A binder for this site on a bacterial Xcc1710-like domain-containing protein faces a problem of mixed chemistry. Aromatic, proline and aliphatic side chains lie among acidic and basic ones, so covering the nonpolar surface also means approaching charges of both signs.

Target sequence: MKLNLDVNPNLNLVTGYGADHLMINKVRHDGNLLVTSDRIVTGWAQGGFDALRPEDFEAVRALAVEIVIIGTGARQRFPRPQIMRPLIDARIGFEVMDFAAACRTYNILASEGRSVAAALLFDPA

The starting design is a 67-residue minibinder that meets the site with two helices: MTPAEWLRKKREELSVKVWAILMKLYKELDKETDGKKKKEGEEFIARFEREMAEILEAMAEEIYKLL

Predicted structure:
Amino acid sequence: MKLNLDVNPNLNLVTGYGADHLMINKVRHDGNLLVTSDRIVTGWAQGGFDALRPEDFEAVRALAVEIVIIGTGARQRFPRPQIMRPLIDARIGFEVMDFAAACRTYNILASEGRSVAAALLFDPA
Amino acid sequence: MTPAEWLRKKREELSVKVWAILMKLYKELDKETDGKKKKEGEEFIARFEREMAEILEAMAEEIYKLL
């Protein structure tokens, strides 16, 4: 079931995307980013998937959400478990999926009022 | 519970199991000192990841169709 919540008029929702951009409430973003219901963090994971380090997921942990949806680009890929240690150690639930699935899943969970972040990676140009 | 919600929860359950397996596989790989066996282990893990990604991606597509 998909629900719209009227609790916060500033709810961040993905309204569109392409290979090189994301639209949040019709505002364009061009780089890898973190999104929560009320925050957008740019300048995240600038080296892309292949340069991910645990520090990138310390930044995700710092968002203090219950659930993290990780979008890895056109295809689902698995960051090494050591890279994911900050989330694993904090017992933060996470799922990895392709970018399109991540956007849809984030919107569903955010619209349900869940404490969720999207960590979104684009493929290299 | 809708069919999409049910399938999303099943995908979550599978994802947790996949991560548990990956943690064990990489732990065993790190113990391996024989270069040939280490390469064979890396190839197995890569194949496992590819196959699991295909299943998880297919489930995500089915969830979308059910919305």

All structures here are computer models, and the effects on binding are predicted from them rather than measured. Each round edits the running best, which at first is the starting design.

## Round 1: Arg8Asn

Predicted binding after Arg8Asn is sharply reduced. Binder Arg8, on the first helix, forms a salt bridge with target Glu112, although it also lies near target Arg114. Asparagine is shorter and neutral, and the variant has no reliable placement on the target. The salt bridge probably outweighs the nearby repulsion.

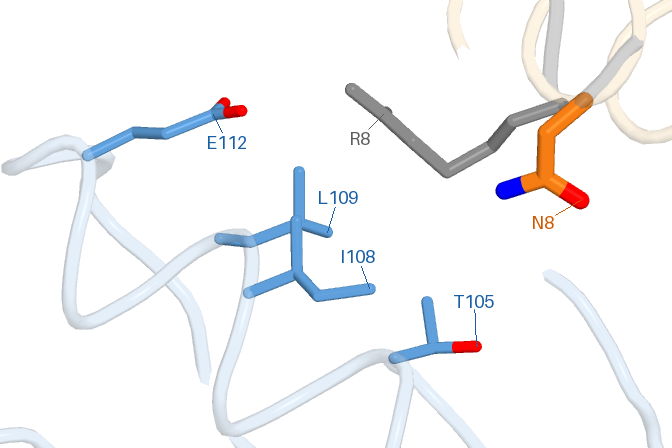
Arg8Asn is laid onto the earlier pose, with the old side chain gray, the new one orange, and target Thr105, Ile108, Leu109 and Glu112 blue. Dashes in these pictures mark polar contacts in a single prediction; the discussion ignores those that don't recur across predictions.

## Round 2: Val18Ala, Glu49Ile and Tyr64Phe

The likely effect of Val18Ala, Glu49Ile and Tyr64Phe is much weaker modelled binding. Binder Val18 and Glu49 both rest against target Phe78, while binder Tyr64 lies against target Arg104. The edits remove two methyl groups, a charge and a hydroxyl, respectively. No dependable complex emerges, and the loss cannot be assigned to any one edit.

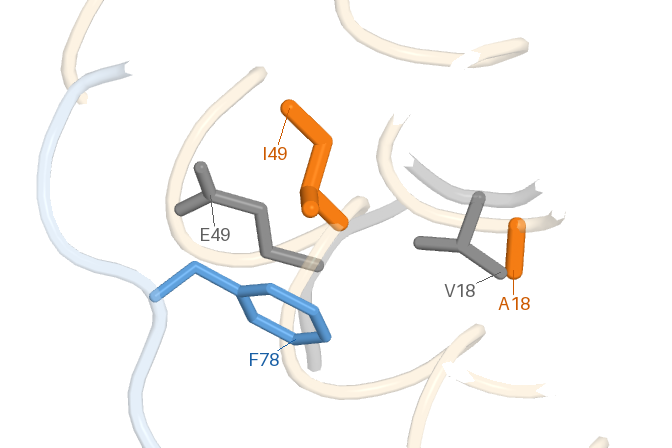
Val18Ala and Glu49Ile are overlaid on the earlier pose beside target Phe78.

## Round 3: Arg11Trp

Arg11Trp gives a design predicted to bind far more loosely than the running best. Binder Arg11 hydrogen-bonds to target Gln76, pairs with target Glu95 and lies against target Met97. With tryptophan, the binder's position becomes uncertain. A rigid, neutral ring cannot supply the salt bridge and may fit poorly among these partners.

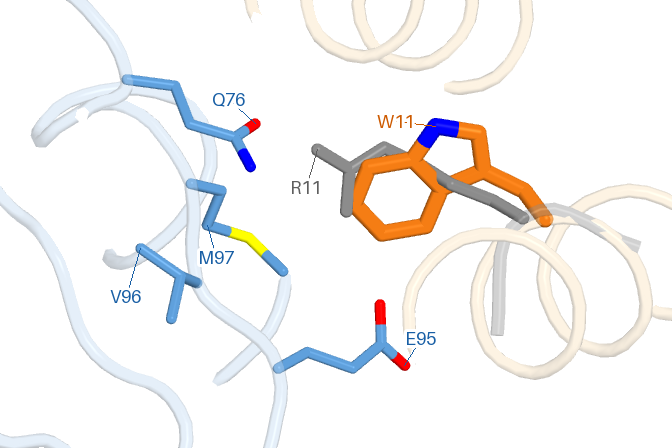
Arg11Trp is superimposed on the earlier pose with target Gln76, Glu95, Val96 and Met97.

## Round 4: Tyr64Ser

Modelling suggests that, with Tyr64Ser, the binder loses much of its affinity. Binder Tyr64, late in the second helix, offers target Arg104 a broad ring, a surface that often suits arginine. Serine keeps a hydroxyl but presumably lacks the reach, and the variant finds no convincing fit.

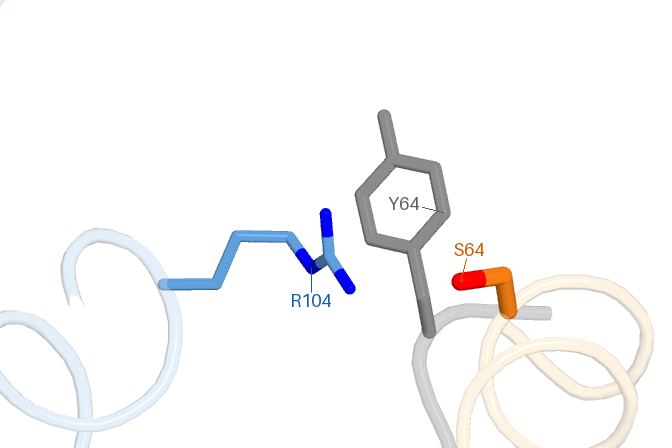
Tyr64Ser is shown with target Arg104.

## Round 5: Tyr64Glu

Under Tyr64Glu, the interface is expected to become much weaker. Glutamate could in principle replace the tyrosine contact with a salt bridge to target Arg104, but no trustworthy arrangement appears. Opposite charge alone seems a poor substitute for the ring.

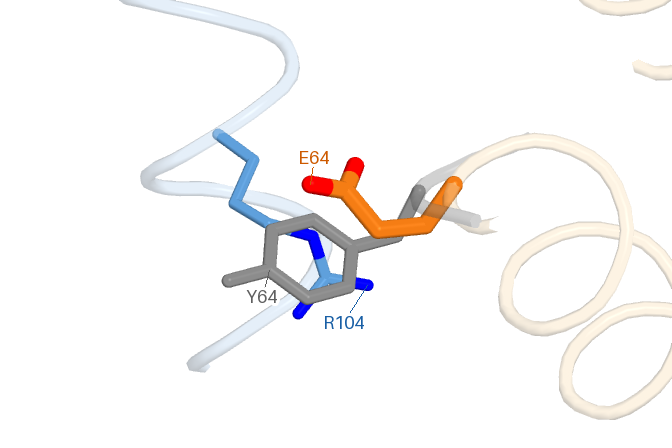
Tyr64Glu is laid onto the earlier pose next to target Arg104.

## Round 6: Tyr64Lys

If Tyr64Lys is introduced, binding is predicted to weaken greatly. Lysine would bring a positive charge toward target Arg104, and the variant cannot be placed with confidence. Since neutral, acidic and basic replacements all fare badly, loss of the ring is the simplest shared explanation.

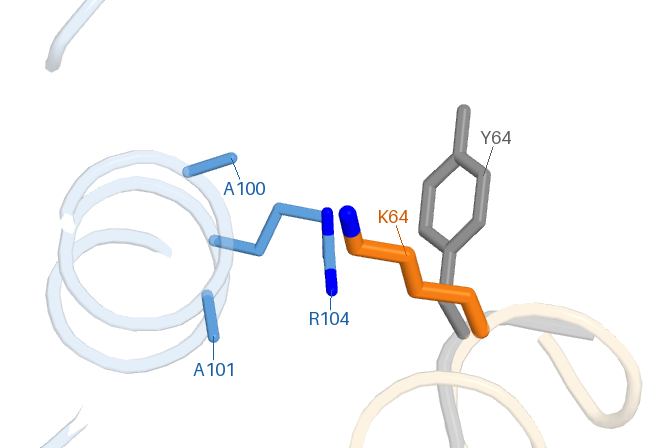
Tyr64Lys is overlaid on the earlier pose near target Ala100, Ala101 and Arg104.

## Round 7: Glu5Arg, Glu12Asp and Glu61Arg

Computed binding after Glu5Arg, Glu12Asp and Glu61Arg is greatly reduced. Binder Glu5 and Glu12 sit near like charges, target Glu112 and Glu95, whereas binder Glu61 forms a salt bridge with target Arg104. Any relief at position 5 may be outweighed by reversing the charge at 61 or shortening the side chain that touches target Glu95. The new contacts are unresolved, and these effects cannot be separated.

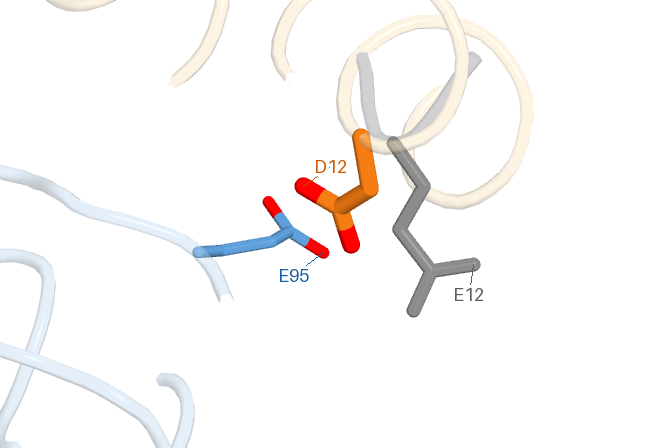
Glu12Asp is superimposed on the earlier pose beside target Glu95.

## Round 8: Met23Ile

The predicted effect of Met23Ile is that binding gets much stronger. Both side chains lie against target Pro81 from the first helix, so the contacts alone do not explain the gain. Isoleucine is branched and less flexible, and may present a firmer nonpolar surface to the proline ring. Met23Ile is carried forward in the new running best.

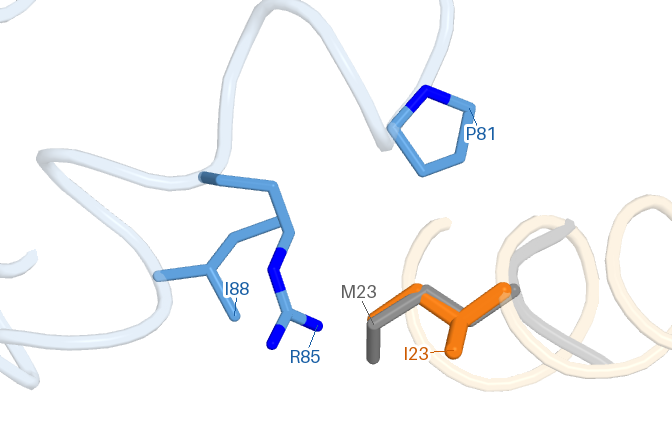
Met23Ile is shown with target Pro81, Arg85 and Ile88.

## Round 9: Met1Glu

With Met1Glu, the design is modelled as a far looser binder than the running best. Binder Met1 sits in the terminal loop without lasting target contact, yet the variant has no well-defined bound position. The contacts do not account for this result.

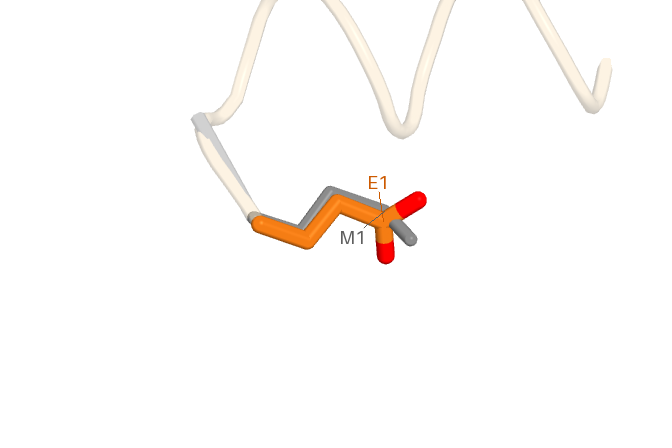
Met1Glu is laid onto the earlier pose, with no target residue close enough to draw.

## Round 10: Glu49Gln

Modelling suggests that Glu49Gln costs the binder a great deal of affinity. Binder Glu49, on the second helix, touches target Phe78. Glutamine is nearly the same size, but leaves the docking uncertain. The negative charge may therefore matter, although this contact does not show why.

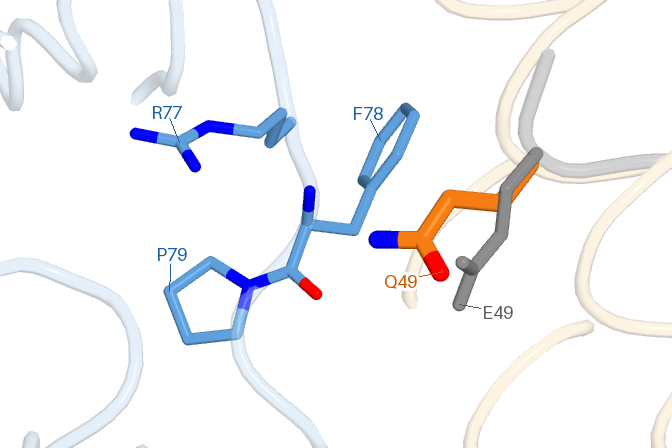
Glu49Gln is overlaid on the earlier pose with target Arg77, Phe78 and Pro79.

## Round 11: Arg11Met

Under Arg11Met, the interface is predicted to become far weaker. In the running best, binder Arg11 engages target Gln76, Glu95 and Met97 and also hydrogen-bonds to the backbone of target Val96. Methionine keeps a flexible chain but yields no reliable complex. Together with Arg11Trp, this suggests that the charged, hydrogen-bonding tip is what counts.

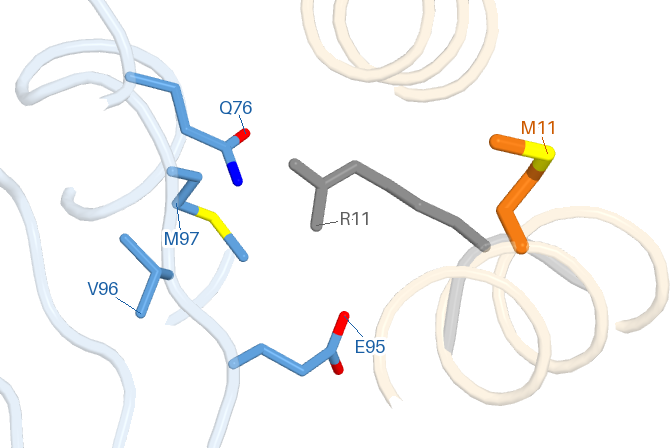
Arg11Met is superimposed on the earlier pose among target Gln76, Glu95, Val96 and Met97.

## Round 12: Val18Tyr

If Val18Tyr is introduced, binding is expected to fall steeply. Binder Val18 shares target Phe78 with neighbours including binder Trp19 and Leu22. The variant's placement is unreliable, perhaps because a large ring crowds this cluster.

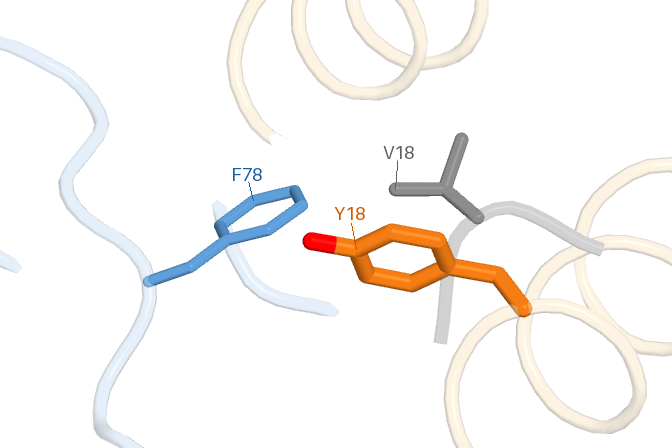
Val18Tyr is shown beside target Phe78.

## Round 13: Trp19Met, Glu49Ile and Glu54Gln

Predicted binding after Trp19Met, Glu49Ile and Glu54Gln is much reduced. Binder Trp19 spans target Phe78, Pro79, Pro81, Met84, Phe94 and Val96. The variant docks differently: its Met19 meets target Gln76, Met97, Asp98 and Ala101, and its residue 49 leaves target Phe78 for Thr105 and Leu109. Binder position 54 loses a glancing contact with target Arg75. Losing the broad indole ring is a plausible cause, but that edit is not tested alone.

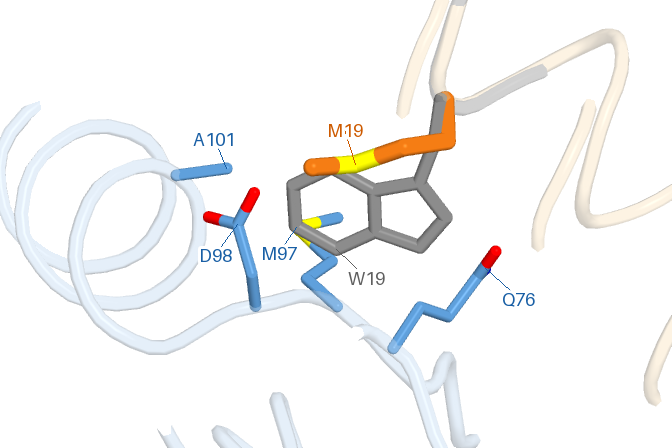
Trp19Met is shown with the old binder laid onto the new pose, near target Gln76, Met97, Asp98 and Ala101.

## Round 14: Ile21Val, Ala60Asp and Tyr64His

The expected effect of Ile21Val, Ala60Asp and Tyr64His is that binding gets stronger. Binder position 21 has no persistent target contact before or after. Binder Ala60 only grazes target Ala101 and Arg104, whereas aspartate settles against Ala101, despite the like charge of target Asp98 nearby. Binder His64 keeps the contact with target Arg104, consistent with a preference for a ring. No single edit can take the credit, and all three join the running best.

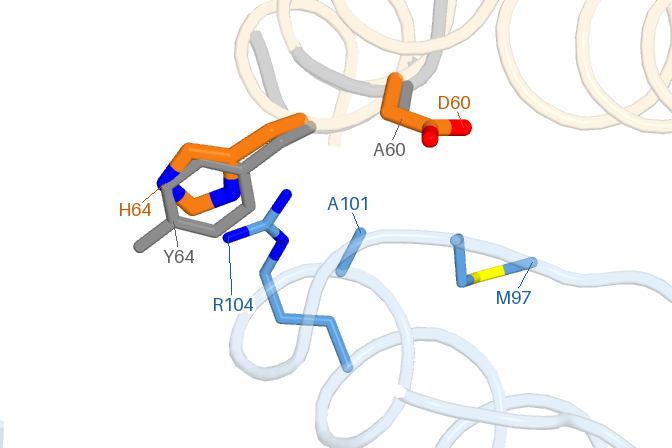
Ala60Asp and Tyr64His are shown with target Met97, Ala101 and Arg104.

## Round 15: Glu49Asp, Asp60Lys and Leu67Asp

Glu49Asp, Asp60Lys and Leu67Asp give a design computed to bind far more loosely than the running best. The binder shifts, and its residue 49 trades contact with target Phe78 for a salt bridge to target Arg80. Binder positions 60 and 67 lose their hold on target Ala101 and Ile108, respectively. The new charge pair apparently cannot repay the combined loss of packing.

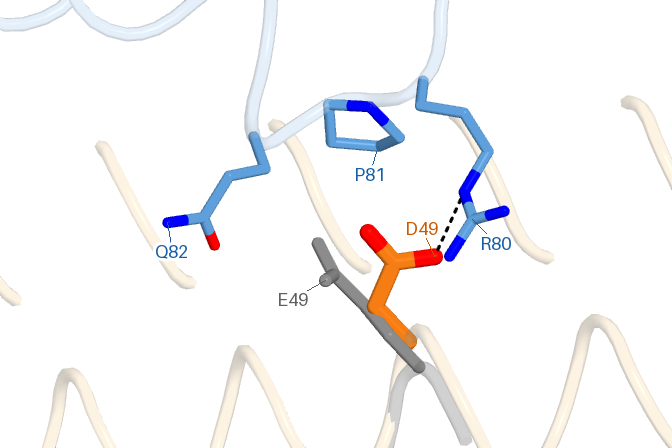
Glu49Asp is shown with the old binder laid onto the new pose, beside target Arg80, Pro81 and Gln82.

## Round 16: Glu12Thr, Val18Ile and Tyr26Leu

Modelling suggests that, upon Glu12Thr, Val18Ile and Tyr26Leu, the binder loses much of its affinity. Threonine removes a like charge near target Glu95, isoleucine adds bulk by target Phe78, and leucine replaces a ring lying against target Arg80 and Pro81. No credible bound structure results. Crowding or the lost ring could be responsible, but neither is isolated.

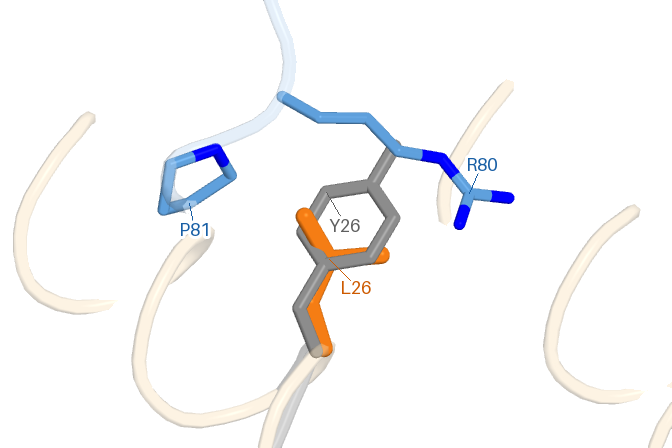
Tyr26Leu is overlaid on the earlier pose with target Arg80 and Pro81.

## What this target wants

The best design overall carries Ile21Val, Met23Ile, Ala60Asp and Tyr64His. Its interface is modelled with confidence, and it is predicted to bind far better than the start.

Final sequence: MTPAEWLRKKREELSVKVWAVLIKLYKELDKETDGKKKKEGEEFIARFEREMAEILEAMDEEIHKLL

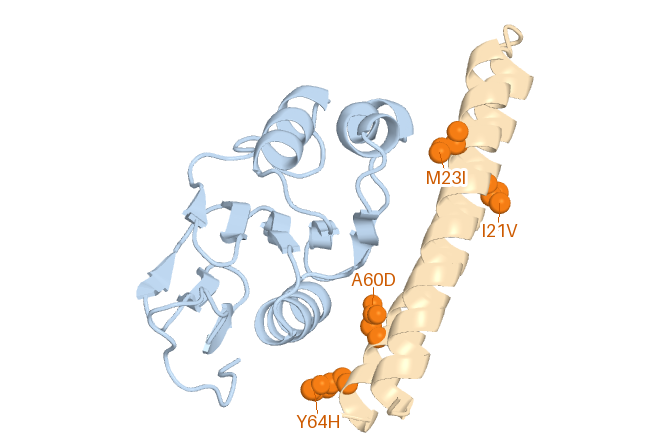
The final complex shows the target in pale blue and the binder in pale orange, with side chains that differ from the start as orange spheres.

The predictions favor a nonpolar core over target Phe78 and Pro81, built from binder Trp19, a compact Val18, Leu22, Ile23 and Tyr26. Of these, isoleucine at 23 has the clearest individual benefit. Around the core they favor binder Arg8 facing target Glu112, binder Arg11 engaging target Gln76, Glu95 and Val96, and glutamate at binder position 49. Further along the second helix, binder Glu57 pairs with target Arg75, and histidine or tyrosine at binder position 64 suits target Arg104. Binder Asp60 and Leu67 meet target Ala101 and Ile108, though their support comes only from combined edits.

The predictions argue against removing either arginine, neutralizing binder Glu49, putting a bulky ring at binder position 18 or giving up the ring at 64. They also caution against choosing residues by charge alone, since an opposite charge need not replace a packing contact and a nearby like charge can be tolerated.